The target is dihydroneopterin aldolase from Gammaproteobacteria.

Target sequence: MAEPRSYHCGSAKMAHDGTPGGEPVNNAGRITVSRLEIDTIVGAYARERKVLQTIYLDLDIDYDFGPPAASDDLTAAVDYHHLSNQLTRYIQDQQFELLETLTVSSSAFLLEHYPSIRGLTITVHKPSALGSAEQVSASFSQSAT

Starting antibody Fv, numbered sequentially along each chain: VH: DVQLQESGPSLVKPSQTLSLTCSVTGDSISGRVWSWIRKFPGNRLEYMGYVLGEGFALYNPSLKSRISITRDTSKNQYYLDLNSVTTEDTATYYCANNPLEYWGQGTLVTVSA VL: DIVLTQSPATLSVTPGNSVSLSCRASQSVTEFLHWYQQKSHESPRLLIKYISELNSGIPSRFSGSGSGTDFTLSINSVETEDFGMYFCQQGFFFPKTFGGGTKLEIK

Computed backbone of the complex, before any changes:
Amino acid sequence: MAEPRSYHCGSAKMAHDGTPGGEPVNNAGRITVSRLEIDTIVGAYARERKVLQTIYLDLDIDYDFGPPAASDDLTAAVDYHHLSNQLTRYIQDQQFELLETLTVSSSAFLLEHYPSIRGLTITVHKPSALGSAEQVSASFSQSAT
Amino acid sequence: DVQLQESGPSLVKPSQTLSLTCSVTGDSISGRVWSWIRKFPGNRLEYMGYVLGEGFALYNPSLKSRISITRDTSKNQYYLDLNSVTTEDTATYYCANNPLEYWGQGTLVTVSA
Amino acid sequence: DIVLTQSPATLSVTPGNSVSLSCRASQSVTEFLHWYQQKSHESPRLLIKYISELNSGIPSRFSGSGSGTDFTLSINSVETEDFGMYFCQQGFFFPKTFGGGTKLEIK
Repeated sequence: MAEPRSYHCGSAKMAHDGTPGGEPVNNAGRITVSRLEIDTIVGAYARERKVLQTIYLDLDIDYDFGPPAASDDLTAAVDYHHLSNQLTRYIQDQQFELLETLTVSSSAFLLEHYPSIRGLTITVHKPSALGSAEQVSASFSQSAT
Repeated sequence: DVQLQESGPSLVKPSQTLSLTCSVTGDSISGRVWSWIRKFPGNRLEYMGYVLGEGFALYNPSLKSRISITRDTSKNQYYLDLNSVTTEDTATYYCANNPLEYWGQGTLVTVSA
Repeated sequence: DIVLTQSPATLSVTPGNSVSLSCRASQSVTEFLHWYQQKSHESPRLLIKYISELNSGIPSRFSGSGSGTDFTLSINSVETEDFGMYFCQQGFFFPKTFGGGTKLEIK
């Protein structure tokens, strides 16, 4: 009766929970990966090119929760375990000099390989970047709208 | 679904700037990654770089500071500028999305005096 | 840059027979290895993504295998429409790089 041709998404399955900014995406959800720890070569100074440093990433990943919530099937979701492992290896192998390049390139990498992502914020924290500060951070956000 | 179409001149003189447009239909360029690739005579493909829908770009180091990739979200277009061209820049130029699934039809650009 | 070495450069085959095309990477590209077909005067067509995932609309006679640095595209029972150039492409390291190609031609 209230079946396939009459109601696609948008009427009974709206699960928007107040994402700031532009127009909401139907069934929009957010996965947060907090303080992803990565040991890597990073930095522009010669000393930094030879010594591993620990950096920390915060990821906010926005995508439509409708398909994974309907099926409870990982193949319908953004697999945050796979994503975190691939991003870690990506950053370790690129050996970025600038945090700006790290955040932008990491964003492009994730958007390319996880096409269901509709919005993404990557923040990198580099605790030993400046002796007079606890850490230096760079943040980059991208959304589909 | 997503369609891409290159446009621009087919002949450019050495030392000039090669400028191409990619028009995208079927999806918004915002929040996505958009690429330029070229194919030289002899079937060698070279990835030139990308632009994010938010305007940030990353370029193949082989092109040094000669390349610029930009976009205009209001027109749903993105652009390639390649400065100081030589005959070695003669190639078929493609625009494509990432992960390089949808390609434009390609445009041959000849660099000749 | 990551070098992808494809072999053979040219492969002659009679339609109906099966073939394998090789791609070797200069270092591990993990699972980010893709295969393209390009016929004369056409744009590249994505066949296989992430080593072995068949792209939408691609015939099941195409398959991919391998890991790390050593990858294979297989075509079971080659059809006349399959003749053309084949490229592998890695997407793990920037810049993305392509192999030199294998030309598949009628024997």

All structures and binding changes described here are computed predictions, not measurements.

## Variant 1

Predicted binding strength for heavy-chain V33K + light-chain F32Y is far lower than for the starting design, which remains the working design. Originally, heavy-chain Val33 in CDR-H1 packs against target Ala108 and Leu111, and light-chain Phe32 in CDR-L1 against target Phe109 and His113. The variant has no reliable binding pose. A charge or a hydroxyl may be hard to accommodate at these largely nonpolar contacts, but the two effects cannot be separated.

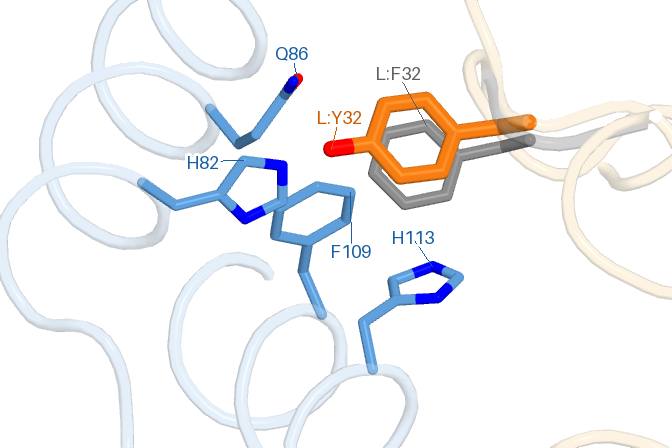
Light-chain F32Y, laid onto the earlier design's pose near target His82, Gln86, Phe109 and His113, with the old side chain gray, the new one orange and the target blue. These views use one predicted model apiece and draw its polar contacts as dashes; the text goes by what most predictions agree on, which may be fewer bonds.

## Variant 2

With heavy-chain Y50V + F56Y, the complex is predicted to form far less readily, and the pair is dropped. In the working design, these CDR-H2 residues cover a hydrophobic patch, Tyr50 against target Ala108 and Phe56 against target Val104 and Phe140. The model cannot place the variant with confidence. Lost bulk at position 50, added polarity at 56, or both could be responsible.

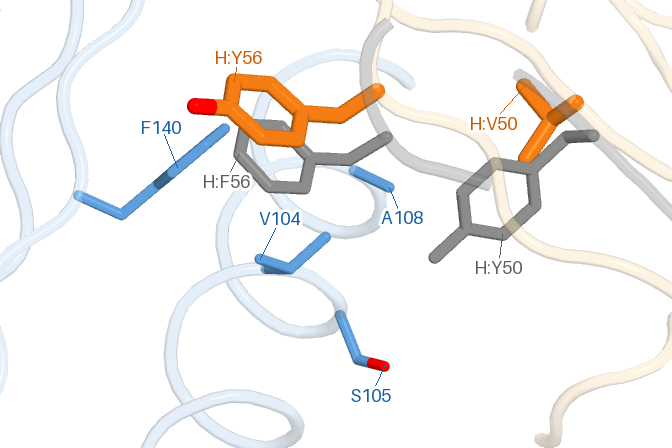
Heavy-chain Y50V + F56Y with target Val104, Ser105, Ala108 and Phe140.

## Variant 3

Versus the working design, heavy-chain V33S is predicted to bind about equally well. Valine packs against target Ala108 and Leu111, whereas the small, polar serine makes no consistent target contact. That packing therefore appears to contribute little. Val33 is retained.

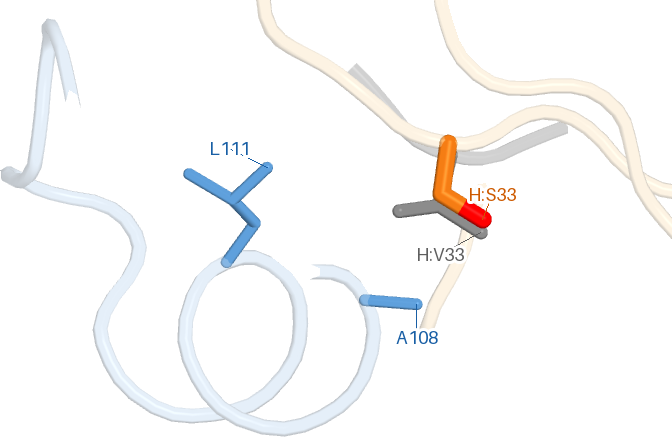
Heavy-chain V33S with target Ala108 and Leu111.

## Variant 4

Modelled binding strength for heavy-chain F56Y alone is lower than for the working design. Phenylalanine's packing against target Val104 and Phe140 gives way to an uncertain pose. Tyrosine adds only a hydroxyl, which may be crowded or lack a hydrogen-bond partner on this nonpolar surface. The milder loss than in variant 2 suggests that Y50V also contributed there. Phe56 stays.

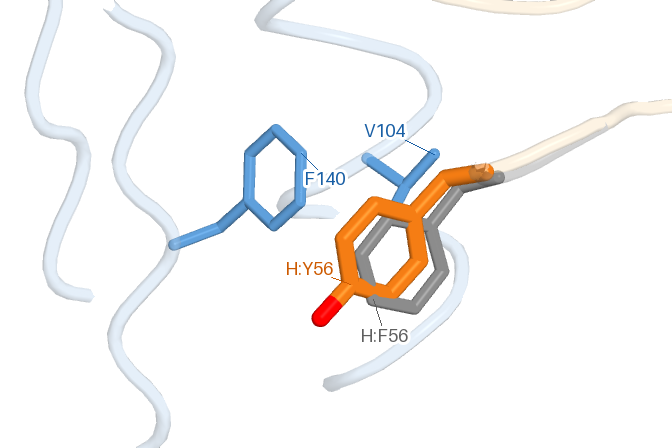
Heavy-chain F56Y with target Val104 and Phe140.

## Variant 5

If the binder carries heavy-chain S30T + G55V, the complex is expected to form more readily, and this becomes the working design. In CDR-H1, Ser30 only grazes target Ser143, Ala144 and Thr145, while threonine, with its extra methyl group, packs against Thr145. Position 55 in CDR-H2 has no persistent target contact as glycine or valine.

Nearby, heavy-chain Leu52 gains packing against target Leu111. Heavy-chain Gly53 forms a backbone hydrogen bond to target Gln142, which heavy-chain Glu54 no longer packs against. Valine may subtly reshape the loop, but neither change can be credited alone.

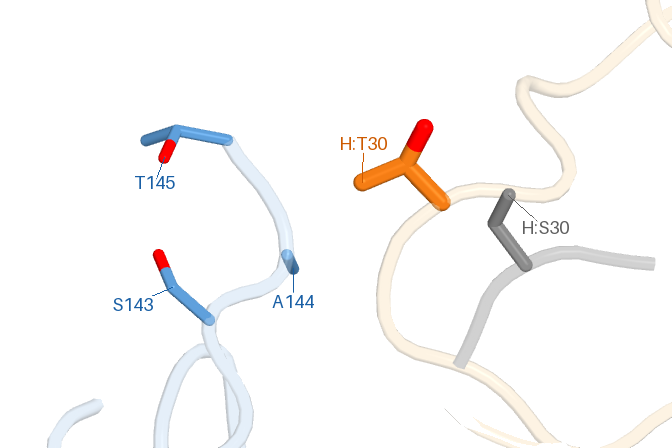
Heavy-chain S30T with target Ser143, Ala144 and Thr145.

## Variant 6

Compared with the working design, light-chain F93L is predicted to bind far better, and it is carried forward. Phenylalanine at this CDR-L3 position packs against Asp93 and Gln94 on a target helix. Leucine keeps both contacts and adds target Tyr90. Hydrogen bonds also appear from light-chain Thr30 to target Gln86 and from the light-chain Phe94 backbone to target Gln94. The smaller, branched side chain probably fits the helix more closely, bringing neighboring polar groups within reach.

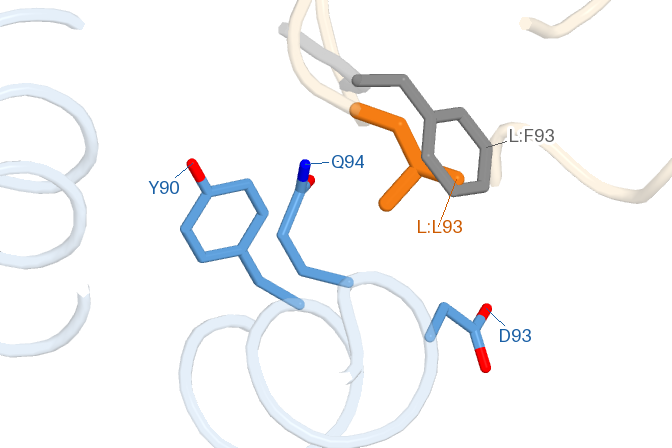
Light-chain F93L with target Tyr90, Asp93 and Gln94.

## Variant 7

Computed binding strength for heavy-chain V33I is about level with the working design. Both side chains pack against target Ala108, so the extra carbon finds no new partner. Adjacent heavy-chain Arg32 loses its packing against target Pro115 and its hydrogen bonds to the backbone of target Leu111 and Ile117, without an evident net cost. The change is not adopted.

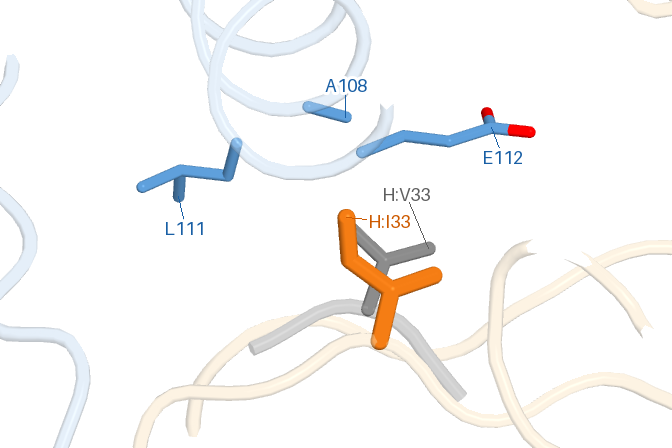
Heavy-chain V33I with target Ala108, Leu111 and Glu112.

## Variant 8

With heavy-chain G31H, the complex is predicted to form about as readily as before. Gly31 in CDR-H1 only brushes the target. Histidine packs against target Ser143, Ala144 and Thr145 and hydrogen-bonds to the backbone of Ser143 and Thr145, while heavy-chain Arg32 loses its bond to target Ile117. The new contacts lie at the end of the target sequence, where they may be too exposed to add much. Gly31 is retained.

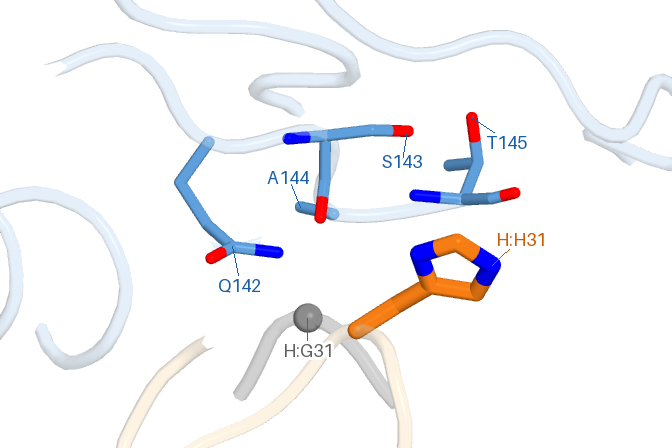
Heavy-chain G31H with target Gln142, Ser143, Ala144 and Thr145.

## Variant 9

Versus the working design, light-chain F32I is expected to bind far worse and is discarded. Phenylalanine packs against target Gln86, Phe109 and His113, but isoleucine reaches only the last two. Heavy-chain Arg32 also loses its backbone partners at target Leu111 and Pro115, along with its packing on Pro115. Since similar Arg32 losses are tolerated in variant 7, the likelier cause is removal of a broad, flat ring that suits the target's aromatic side chains.

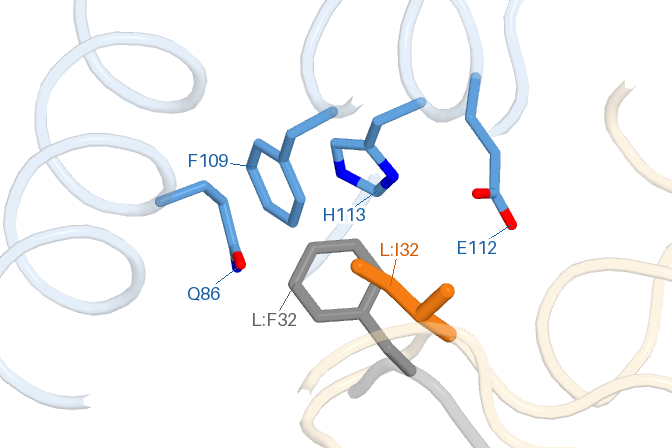
Light-chain F32I with target Gln86, Phe109, Glu112 and His113.

## Variant 10

Predicted binding strength for light-chain G91A is higher than for the working design, which it replaces. Glycine and alanine at this CDR-L3 position make the same backbone hydrogen bond to target His113, so the contacts do not explain the gain. Alanine restricts backbone flexibility and may help hold the loop in its binding shape.

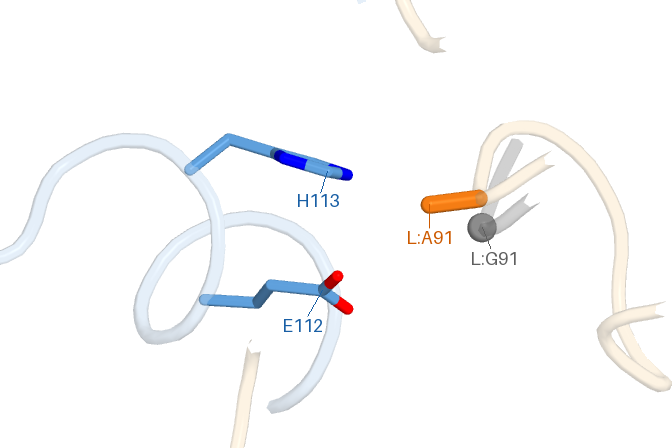
Light-chain G91A with target Glu112 and His113.

## Variant 11

If the binder carries heavy-chain A57Y, the complex is predicted to form less readily, so Ala57 stays. Neither residue at this CDR-H2 position makes a lasting target contact, leaving no direct explanation. The bulky ring might disturb the loop that presents neighboring Phe56.

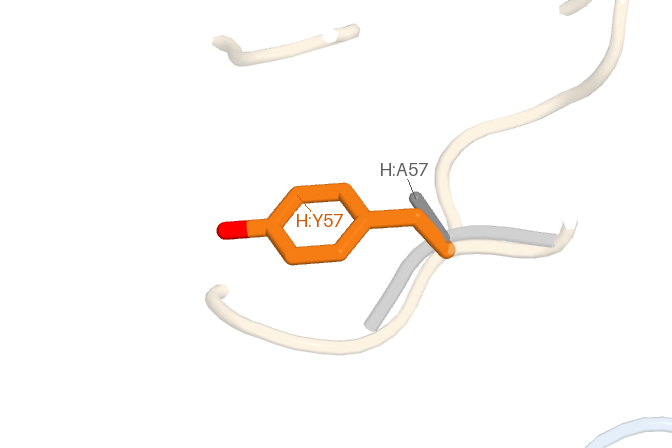
Heavy-chain A57Y, with no target residue close enough to be drawn.

## Variant 12

Relative to the working design, light-chain L93Y binds far worse in the model and is not kept. Leucine here packs against target Tyr90 and Asp93, whereas tyrosine contacts Asp93 and Gln94, as the original phenylalanine did. The pose shifts, and the hydrogen bonds from light-chain Thr30 to target Gln86 and from the light-chain Phe94 backbone to target Gln94 disappear. This mirrors variant 6 and suggests that an aromatic ring is the wrong shape for the site.

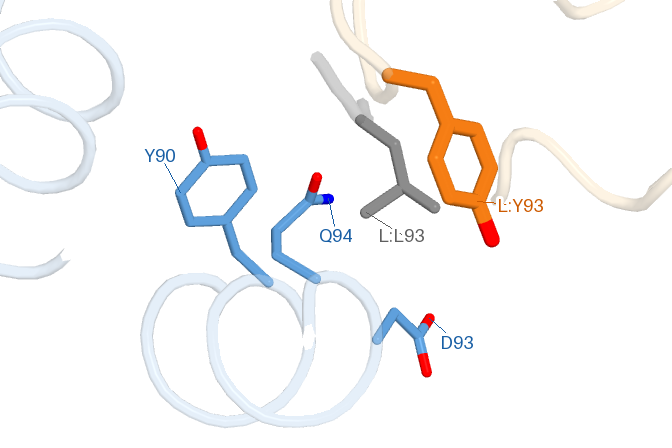
Light-chain L93Y with target Tyr90, Asp93 and Gln94.

## Variant 13

Modelled binding strength for heavy-chain L58I + N98R is about level with the working design. In CDR-H2, Leu58 skims target Thr101 and Ser105, while isoleucine packs against Val104 and Ser105. In CDR-H3, arginine replaces the hydrogen bond from Asn98 to target Glu112 with a salt bridge and keeps the packing.

However, heavy-chain Pro99 loses its packing on Glu112, and light-chain Glu31 loses a hydrogen bond to target Gln86. Gains and losses may cancel, and light-chain Lys96 already offers Glu112 a positive charge. Neither change is adopted.

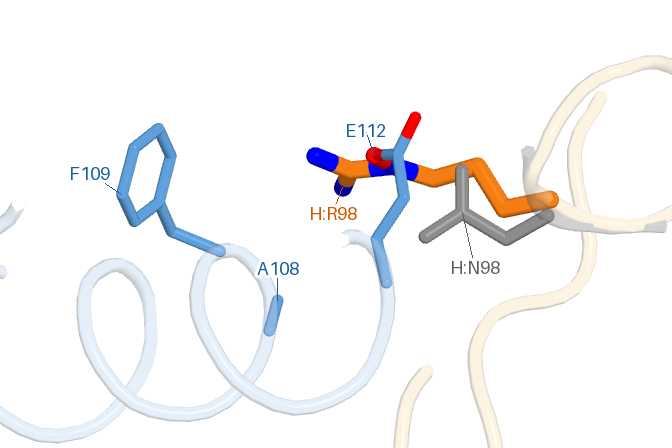
Heavy-chain N98R with target Ala108, Phe109 and Glu112.

## Variant 14

With heavy-chain V33I, now alongside light-chain Ala91, the complex is expected to form about as readily as that of the working design. Isoleucine again packs against target Ala108, just as valine does. This time heavy-chain Arg32 loses no contacts, and light-chain Thr30 gains packing against target Arg89, with no clear benefit. Val33 stays.

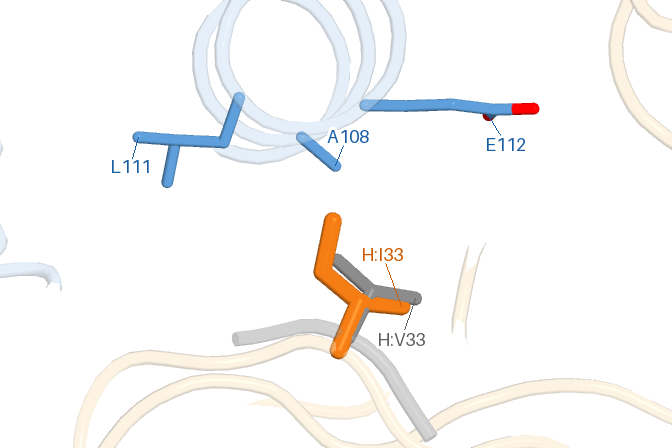
Heavy-chain V33I with target Ala108, Leu111 and Glu112.

## Final design and target preferences

The best design is variant 10, carrying heavy-chain S30T + G55V and light-chain F93L + G91A. It has a confidently modelled interface and is predicted to bind far better than the starting design.

Final sequence: VH: DVQLQESGPSLVKPSQTLSLTCSVTGDSITGRVWSWIRKFPGNRLEYMGYVLGEVFALYNPSLKSRISITRDTSKNQYYLDLNSVTTEDTATYYCANNPLEYWGQGTLVTVSA VL: DIVLTQSPATLSVTPGNSVSLSCRASQSVTEFLHWYQQKSHESPRLLIKYISELNSGIPSRFSGSGSGTDFTLSINSVETEDFGMYFCQQAFLFPKTFGGGTKLEIK

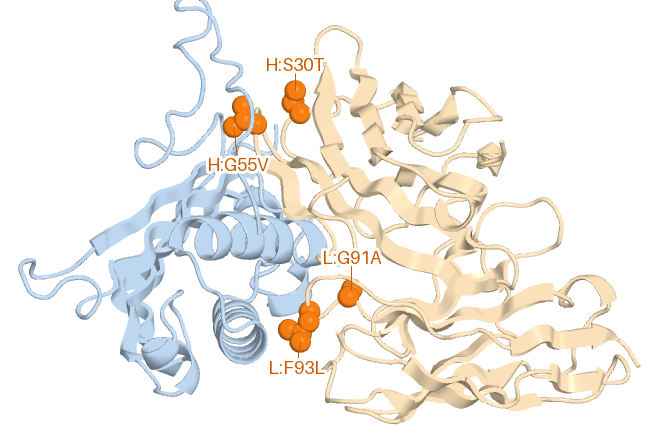
The final complex, with the target pale blue, the binder pale orange and side chains that differ from the start as orange spheres.

The predictions favor nonpolar side chains of specific shapes against the target's helices. These are leucine at light-chain 93 against target Tyr90 and Asp93, phenylalanine at light-chain 32 against Gln86, Phe109 and His113, and phenylalanine at heavy-chain 56 against Val104 and Phe140. Heavy-chain Tyr50 and Leu52 cover target Ala108, and light-chain Phe92 covers target Arg89, Tyr90, Asp93 and Phe109, though none of these three is varied alone.

Polar contacts complete the modelled interface. Target Glu112 pairs with light-chain Lys96 and heavy-chain Asn98, target His113 with light-chain Tyr50 and the Ala91 backbone, and target Gln86 with light-chain Thr30 and Glu31. The light-chain Phe94 backbone bonds to target Gln94, and heavy-chain Arg32 to the target backbone around Pro115. The predictions also favor alanine over glycine at light-chain 91, and heavy-chain Thr30 and Val55 as a pair.

They disfavor aromatic rings at light-chain 93, isoleucine at light-chain 32, tyrosine at heavy-chain 56 or 57, and the combination of heavy-chain Lys33 with light-chain Tyr32. Serine, valine and isoleucine are about equivalent at heavy-chain 33. Extra contacts from heavy-chain His31, or from Ile58 with Arg98, bring no predicted gain, so a close fit appears to matter more to this target than additional contacts.